# Reading a nanobody interface with Rhodotorula HD2

The starting design is a 119-residue nanobody that sits against the helices and N-terminal loop of its target, the homeodomain transcription factor HD2 from Rhodotorula. Every structure and change in binding described here is computed, not measured.

Target sequence: MSSDAPPAVALPPAETALLASTTTHERVLVAQAVFERGTGDYAGVGKLLEGHALLRERGPEWFTADNLGRVFGVLLANAGYDPTTSFPAQAPELRKVAHKYYMDRVHELYEAMQLCQDQFRITYSEIQELKDGKLDWKLTHPDRALPPSPVRPGTALPAADAL

Starting nanobody: EVQLVESGGGLVQPGGSLRLSCAASHFNFSLATMSWVRQAPGKGLEWIGRIDYFSDTTYNPSLQSLVTISRDNSKNTLYLQMNSLRAEDTATYYCARTKIGNSFTFDYWGQGTTVTVSS

Structure prediction before any mutation:
């Protein structure tokens, strides 16, 4: 069963590829710049975005009015708006679109943080398990040769156990 | 990992109403955009609608008058209220989490709950 999209609302393939070619932070920056300038001034949007540290991997063709118009049109469609609709600078609809992409980025970062926290808990539990009964560093690095046996610090010979 | 569990399906008479629930866990539900999708026997998937983190809803226009999507972030639960049910509403109903950054794809699905509308 395909889990990718409802059949009635899927973007055409070219627009799907264009959306997928952008990162969440790029989407936030474009939407915020369009909010500031309106859909009638993609040249001004390009000037706001050129040289931004988070966009330094993009070549100059990415910041053209034509390309940014195509990018933002896909961002509008993805947000449930007609991509051909024009909005003036600071239109409420543009603010809502920019906020959507901001919240997508917040959600993405939250999930990345949770993944890191979960991995830390797993690693910490492994370290505590080793400390409690087995101070054998090879159990955390299974592709390396081990010393002959693990030693518990509270019940084992001091220092000589580590050699 | 993300977990979505639907409930509330069953047999219902034509003209009846039903509220489906989707219990969500292992992610920040309050930040997520969630959707309901259904699949009638032998048919493709039909998107019902979605609800975003502001609780703003967007519906399939053909179903808009028949359904209401709501959420309770304090219970991590998504709801689908269906009214005036008809035989064509017989389907398996899924909740799904909208993929971050693409409103038309879903990264996690429930197992579904079956609704049968029969006299």
């Amino acid at each position: 069963m395909s889990s990718d999209a409802p059949p009635a609302v899927a973007l055409p393939p070219a627009e799907t590829a264009l959306l997928a070619s952008t990162t969440t932070h790029e989407r936030v920056l474009v939407a915020q710049a369009v909010f500031e300038r309106g859909t009638g001034d993609y040249a001004g949007v390009g000037k706001l975005l050129e040289g931004h540290a988070l966009l330094r991997e993009r070549g100059p063709e990415w910041f053209t009015a034509d390309n940014l118009g195509r990018v933002f049109g896909v961002l509008l469609a993805n947000a449930g708006y007609d991509p051909t609709t024009s909005f003036p600078a600071q239109a409420p609809e543009l603010r809502k679109v920019a906020h959507k992409y901001y919240m997508d980025r917040v959600h993405e970062l939250y999930e990345a943080m949770q993944l890191c926290q979960d991995q830390f808990r797993i690693t910490y539990s492994e370290i505590q398990e080793l400390k409690d009964g087995k101070l054998d560093w090879k159990l955390t690095h299974p592709d390396r040769a081990l010393p002959p046996s693990p030693v518990r610090p509270g019940t084992a010979l001091p220092a000589a156990d580590a050699l | 990992e993300v977990q979505l569990v639907e409930s509330g399906g069953g047999l219902v008479q034509p003209g009846g109403s039903l509220r489906l629930s989707c219990a969500a866990s292992h992610f920040n539900f309050s930040l997520a955009t969630m959707s309901w999708v259904r699949q009638a026997p032998g048919k493709g998937l039909e998107w019902i609608g979605r609800i975003d983190y502001f609780s703003d809803t967007t519906y399939n226009p053909s179903l808009q008058s028949l359904v209401t999507i709501s959420r309770d972030n304090s219970k991590n639960t998504l709801y689908l209220q269906m009214n005036s049910l008809r035989a064509e509403d017989t389907a398996t109903y899924y909740c799904a989490r909208t993929k971050i950054g693409n409103s038309f794809t879903f990264d996690y699905w429930g197992q579904g709950t079956t609704v049968t509308v029969s006299s």

Numbering runs sequentially along each chain, without an antibody scheme. In the binder's CDR1, Asn28 and Leu31 rest against target Tyr110. In CDR2, Tyr53 meets target His99 and Met103, while Asp56 pairs with target Lys96. CDR3 stretches from target Glu111 past Asn78 to the N-terminal loop, which also touches the binder's framework.

Each step mutates the baseline, the best design so far, and is compared with it.

## Step 1: N102T

Does N102T improve binding to the target?

Prediction: No, it makes binding worse. Asn102 in CDR3 lies against target Leu19. Threonine is shorter and branches near the backbone, which may suit this loop poorly, but the variant has no reliable pose to confirm that. The starting design stays.

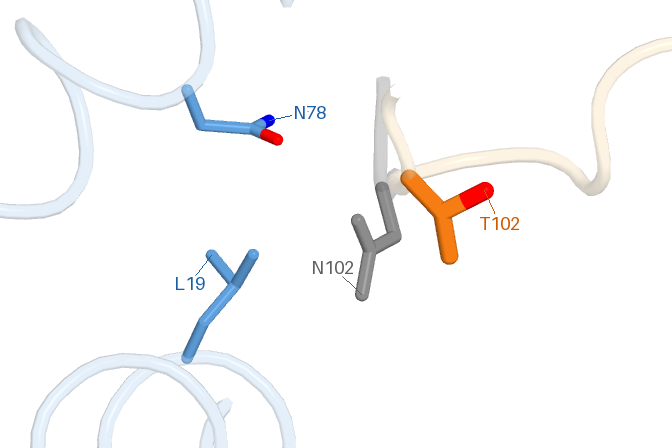
N102T beside target Leu19 and Asn78, with the old side chain gray, the new one orange and target residues blue. Dashes in these pictures mark polar contacts in a single prediction; a bond that most other predictions lack is treated as absent in the text.

## Step 2: F27Y/Y53F/G101A/F104Y

Is the F27Y/Y53F/G101A/F104Y variant going to bind the target worse?

Prediction: Yes, far worse, and it cannot be placed with confidence. In the baseline, binder Gly101 hydrogen-bonds through its backbone to target Arg27, and an added methyl might crowd that spot. However, the aromatic mutations each add or remove a hydroxyl near the target, so blame cannot be assigned.

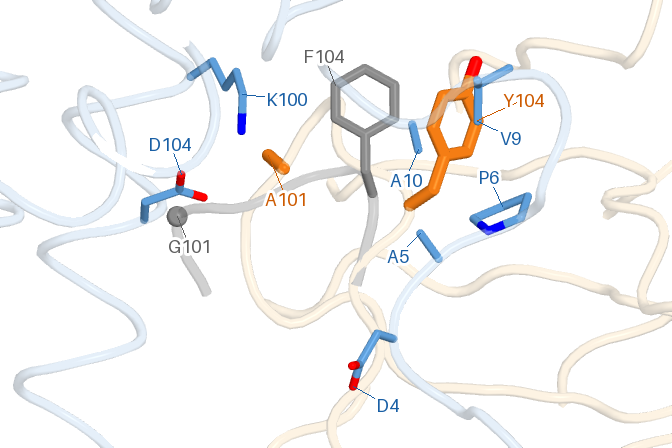
F104Y and G101A laid onto the earlier pose, near target Pro6, Val9, Lys100 and Asp104.

## Step 3: T98H

Suppose T98H were present. Would the nanobody become a poorer binder?

Prediction: No, a far better one, and it becomes the baseline. Neither side chain at this CDR3 position holds a steady target contact, so direct contacts do not explain the gain. The pose shifts: binder Trp47 trades target Val9 for Pro7, and binder Phe104 reaches target Leu19. Histidine may act by reshaping CDR3.

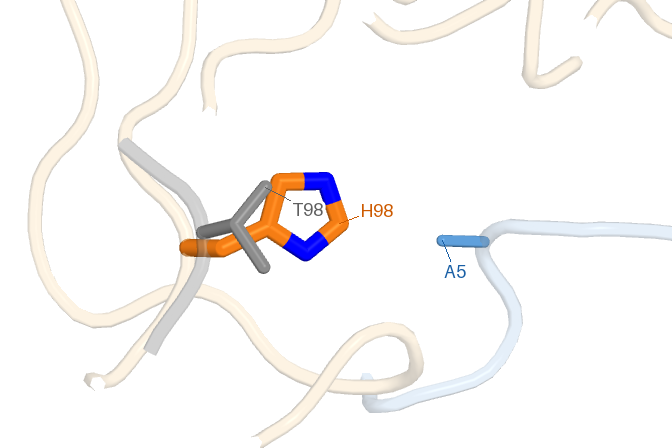
T98H with target Ala5.

## Step 4: N28T/F54E/F104Y/T105A

Might you tell me whether N28T/F54E/F104Y/T105A makes this a weaker binder?

Prediction: Not weaker; stronger, in fact. Binder Tyr104 keeps phenylalanine's packing against target Pro6, Leu11, Leu19 and Asn78. Its hydroxyl bonds to the backbone of target Ala77, and its own backbone pairs with that of target Ala5.

Binder Thr28 and Glu54 give up packing on target Tyr110 and His99, respectively, and binder Ala105 only brushes the N-terminal loop. Tyrosine looks the likeliest contributor, though it is not isolated. All four mutations enter the baseline.

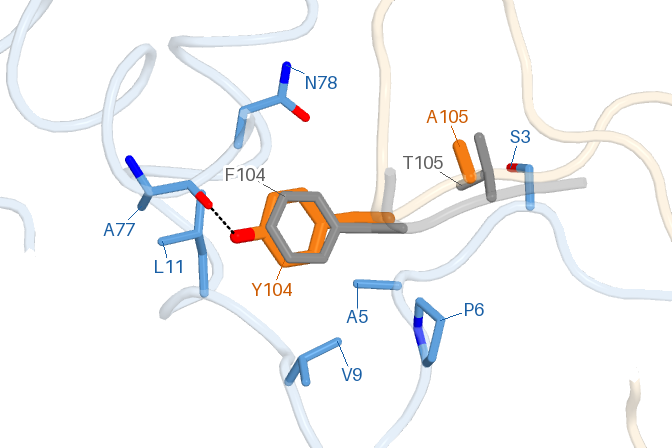
F104Y and T105A among target Ala5, Pro6, Leu11, Ala77 and Asn78.

## Step 5: E54D/S103D/Y104H/F106L

What would you expect if E54D/S103D/Y104H/F106L were applied to the binder?

Prediction: Expect weaker binding. Binder Asp103 exchanges serine's side-chain hydrogen bonds to target Asn78 for a salt bridge with target Lys100. The smaller binder His104 finds backbone partners but loses target Ala5, Pro6 and Leu19 as the pose moves. Binder positions 54 and 106 have little contact before or after. The baseline stands.

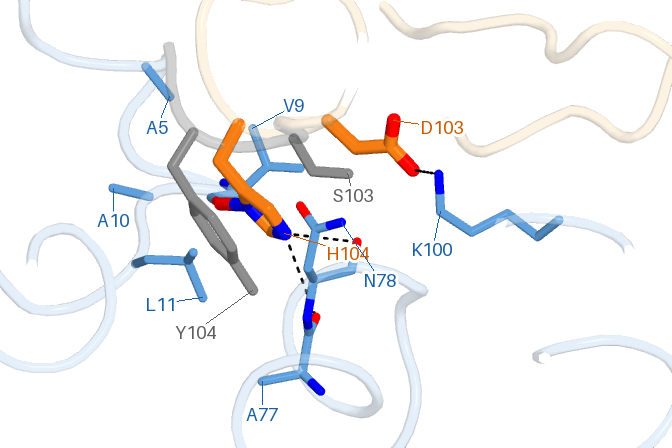
Y104H and S103D near target Val9, Leu11, Asn78 and Lys100.

## Step 6: S103D

Does S103D alone improve binding?

Prediction: No, it makes binding worse. The salt bridge to target Lys100 forms again, and the side-chain hydrogen bonds to target Asn78 again disappear. The pose shifts, costing binder Tyr104 its bond to target Ala5 and its packing on Leu19. Serine's hydroxyl can donate a hydrogen bond whereas charged aspartate cannot, which probably matters more here than a new ion pair.

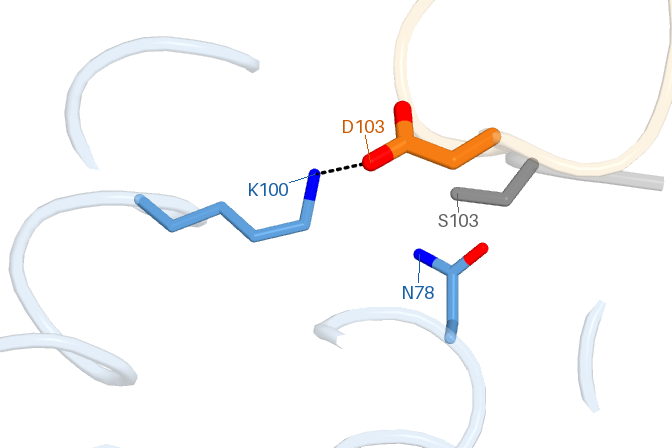
S103D with target Asn78 and Lys100.

## Step 7: T28N/Y104G/A105T/F106Y

Is the T28N/Y104G/A105T/F106Y variant going to bind worse?

Prediction: Yes, far worse. Glycine removes the ring at binder position 104, leaving only a glancing touch on target Ala5. Binder Tyr106 settles against that alanine in a shifted pose, while binder positions 28 and 105 remain marginal. The missing ring is the most plausible cause, though the other mutations may contribute.

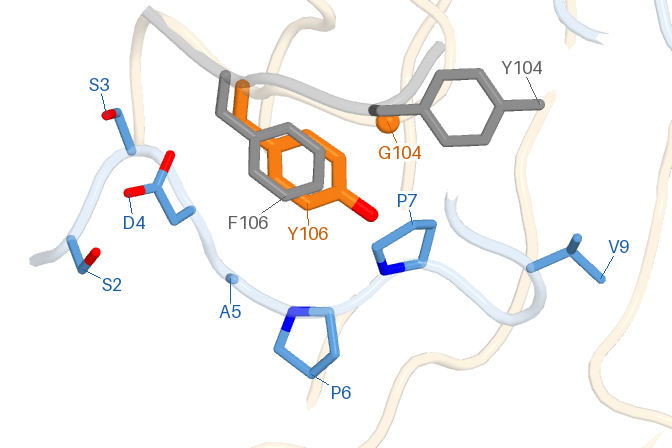
Y104G and F106Y along target Ser2 to Pro7 and Val9.

## Step 8: L31M/E54F/I100Y/A105T

Suppose L31M/E54F/I100Y/A105T were present. Would this be a poorer binder?

Prediction: Yes, a much poorer one. New contacts do appear: binder Met31 and Tyr100 hydrogen-bond to target His107 and Glu111, respectively, and binder Phe54 covers target His99 and Met103. Yet the pose moves, breaking the links from binder Asp56 to target Lys96 and from binder Tyr104 to the backbone of target Ala5. Added bulk against the helix may displace established contacts.

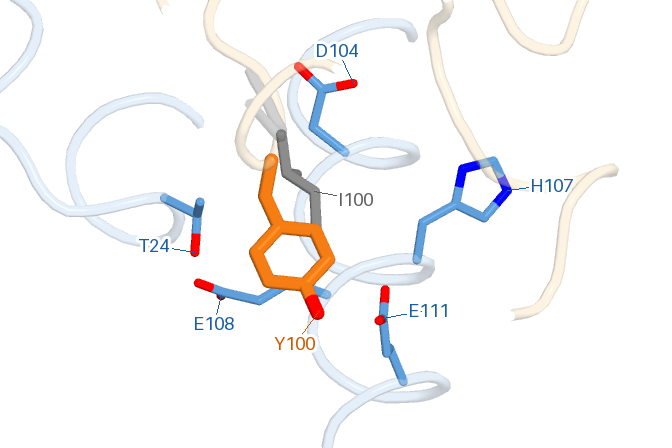
I100Y beside target Asp104, His107, Glu108 and Glu111.

## Step 9: R97S/I100L/N102S/A105K

Could you tell me if R97S/I100L/N102S/A105K weakens the binder?

Prediction: Yes, it is far weaker. Binder Ser97 loses the salt bridge to target Glu111, and binder Leu100 no longer reaches that glutamate either. Binder Ser102 lets go of target Leu19, while binder Lys105 gains nothing firm. Several CDR3 losses may be adding up, but this step cannot separate them.

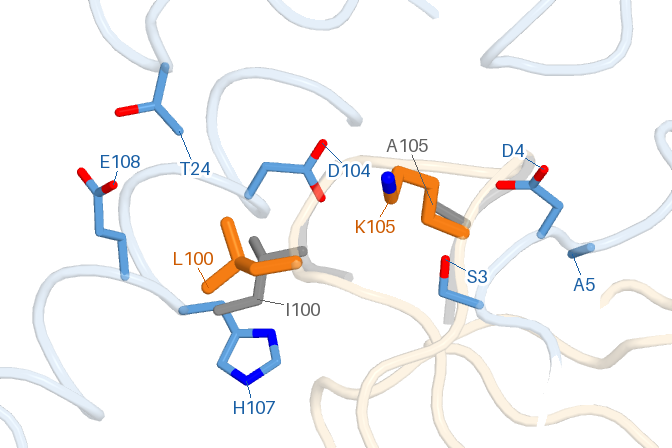
I100L and A105K with target Ser3, Asp4, Asp104, His107 and Glu108.

## Step 10: T28F

What would you expect from applying T28F?

Prediction: Expect roughly unchanged binding. Threonine in CDR1 only grazes target His107 and Tyr110, whereas phenylalanine lies against target Tyr110, Glu111 and Gln114. The added packing brings no clear computed benefit, suggesting that this position contributes little. The baseline keeps Thr28.

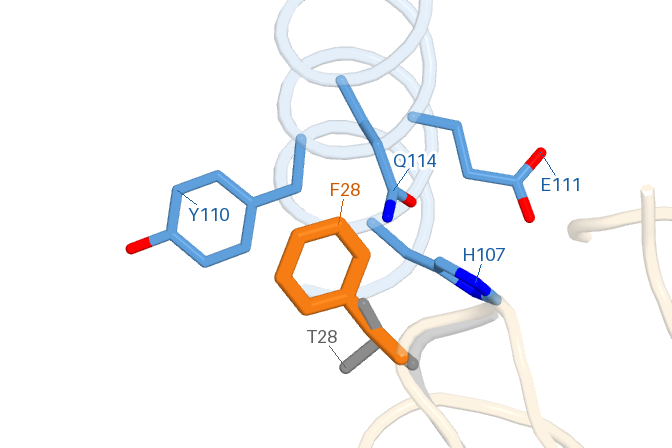
T28F near target His107, Tyr110, Glu111 and Gln114.

## Step 11: L31W/R50V/R97H/Y104S

Does L31W/R50V/R97H/Y104S improve binding?

Prediction: No, it makes binding far worse, and no dependable pose emerges. Serine removes the well-packed ring of binder Tyr104, and tryptophan adds bulk where binder Leu31 meets target His107 and Tyr110. Either could hurt, as could replacing the arginines, although binder Arg50 has no stable target contact to lose.

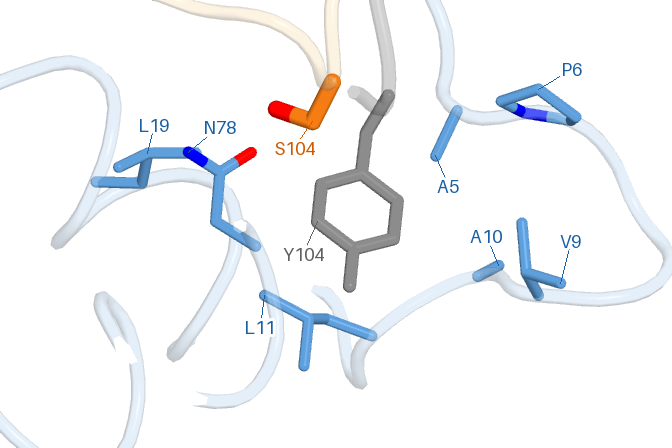
Y104S laid onto the earlier pose, among target Pro6, Leu11, Leu19 and Asn78.

## Step 12: L31Y/D56Q/I100M/S103K

Is the L31Y/D56Q/I100M/S103K variant going to bind worse?

Prediction: Yes, much worse. Its placement is too uncertain to read new contacts. Glutamine removes the charge that binder Asp56 offers target Lys96, and lysine replaces the small hydroxyl facing target Asn78. Binder positions 31 and 100, both against target His107, change shape too, so the cause remains open.

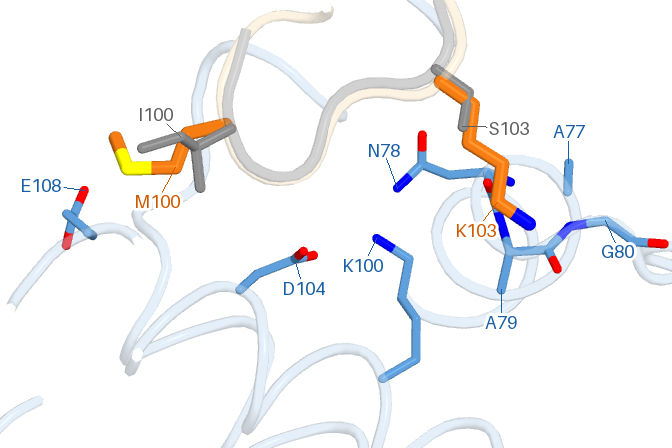
I100M and S103K laid onto the earlier pose, near target Asn78, Lys100, Asp104 and Glu108.

## Step 13: R97T

Suppose R97T were present. Would the nanobody bind more poorly?

Prediction: No, about as well as before. The salt bridge from binder Arg97 to target Glu111 vanishes, but binder Thr28 now hydrogen-bonds to that glutamate through both backbone and side chain. This may compensate, making the bridge dispensable here. With no clear gain, Arg97 stays.

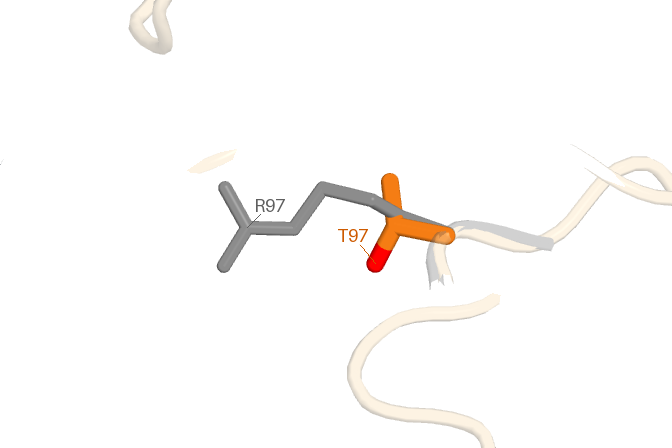
R97T, with the old binder laid onto the new pose and no target residue close enough to draw.

## Step 14: Y104R

Might Y104R make this a weaker binder?

Prediction: Yes, a weaker one. Arginine packs only against target Pro7, giving up tyrosine's contacts with target Ala5, Leu11, Leu19, Ala77 and Asn78. The pose shifts, and framework contacts with target Met1 and Ala8 go too. A flexible, charged side chain seems a poor substitute for a ring in this largely nonpolar site.

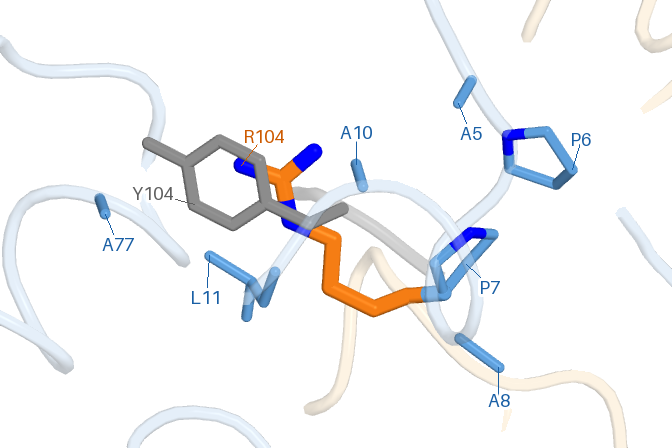
Y104R among target Ala5, Pro7, Leu11 and Ala77.

## Step 15: I100L

What would you expect if I100L were applied alone?

Prediction: Expect weaker binding. Leucine keeps target His107 and Glu108 but loses Asp104 and Glu111, and binder Asp56 loses its salt bridge to target Lys96. Since leucine and isoleucine are the same size, the fit to this helix probably depends on where the side chain branches. Binder Ile100 stays.

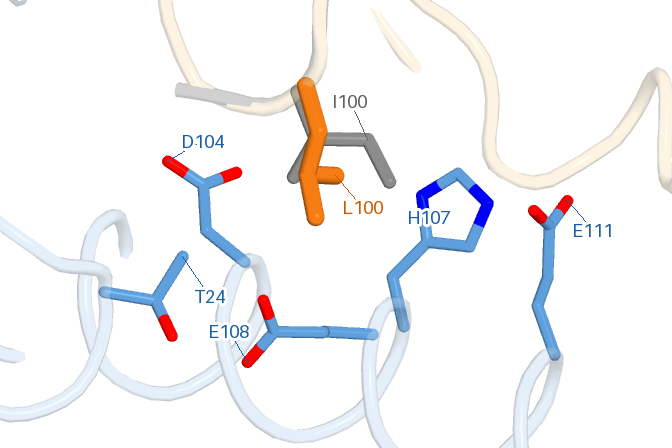
I100L beside target Asp104, His107, Glu108 and Glu111.

## Step 16: T28N/H98I/I100Y/F106Y

Does T28N/H98I/I100Y/F106Y improve binding?

Prediction: No, it makes binding far worse, with no trustworthy pose. Binder positions 28 and 106 touch the target only lightly in the baseline. Steps 3 and 15 make the loss of binder His98 and Ile100 more suspect, but neither is isolated here.

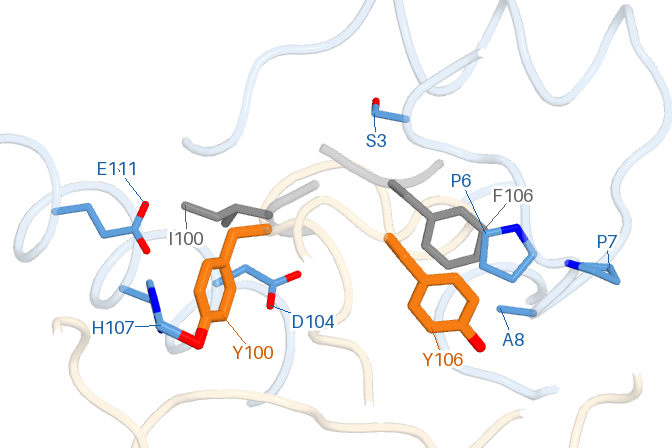
I100Y and F106Y laid onto the earlier pose, near target Pro6, Asp104, His107 and Glu111.

## What this target wants from a binder

The best design is the baseline from step 4, carrying N28T/F54E/T98H/F104Y/T105A. It is predicted to bind far better than the start, with a confidently modelled interface.

Final nanobody: EVQLVESGGGLVQPGGSLRLSCAASHFTFSLATMSWVRQAPGKGLEWIGRIDYESDTTYNPSLQSLVTISRDNSKNTLYLQMNSLRAEDTATYYCARHKIGNSYAFDYWGQGTTVTVSS

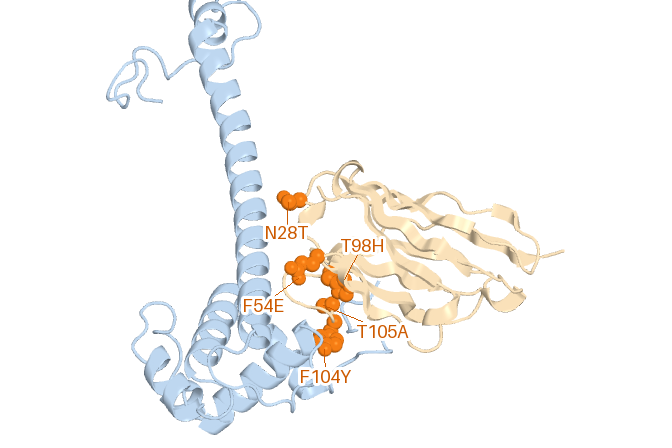
The final complex, with the target pale blue, the binder pale orange and side chains that differ from the start as orange spheres.

The predictions favor an interface carried by the binder's CDR3: beta-branched Ile100 against the helix around target His107, Asn102 beside target Leu19, and the small hydroxyl of Ser103 at target Asn78. Binder position 104 suits a large aromatic ring, tyrosine in the best design, between the target's N-terminal loop and Asn78. Binder His98 is strongly favored over threonine despite scant direct contact.

Binder Leu31, Tyr53, Asp56 and Gly101 supply supporting packing, a salt bridge and backbone hydrogen bonds, though none is varied alone. Binder positions 28 and 97 tolerate phenylalanine and threonine, respectively.

In the binder, the predictions disfavor leucine at 100, threonine at 102, aspartate at 103 and arginine at 104. Combinations that shrink position 104 or put tyrosine at 100 also fare poorly. Overall, they favor preserving the fit of CDR3 over adding contacts that disturb it.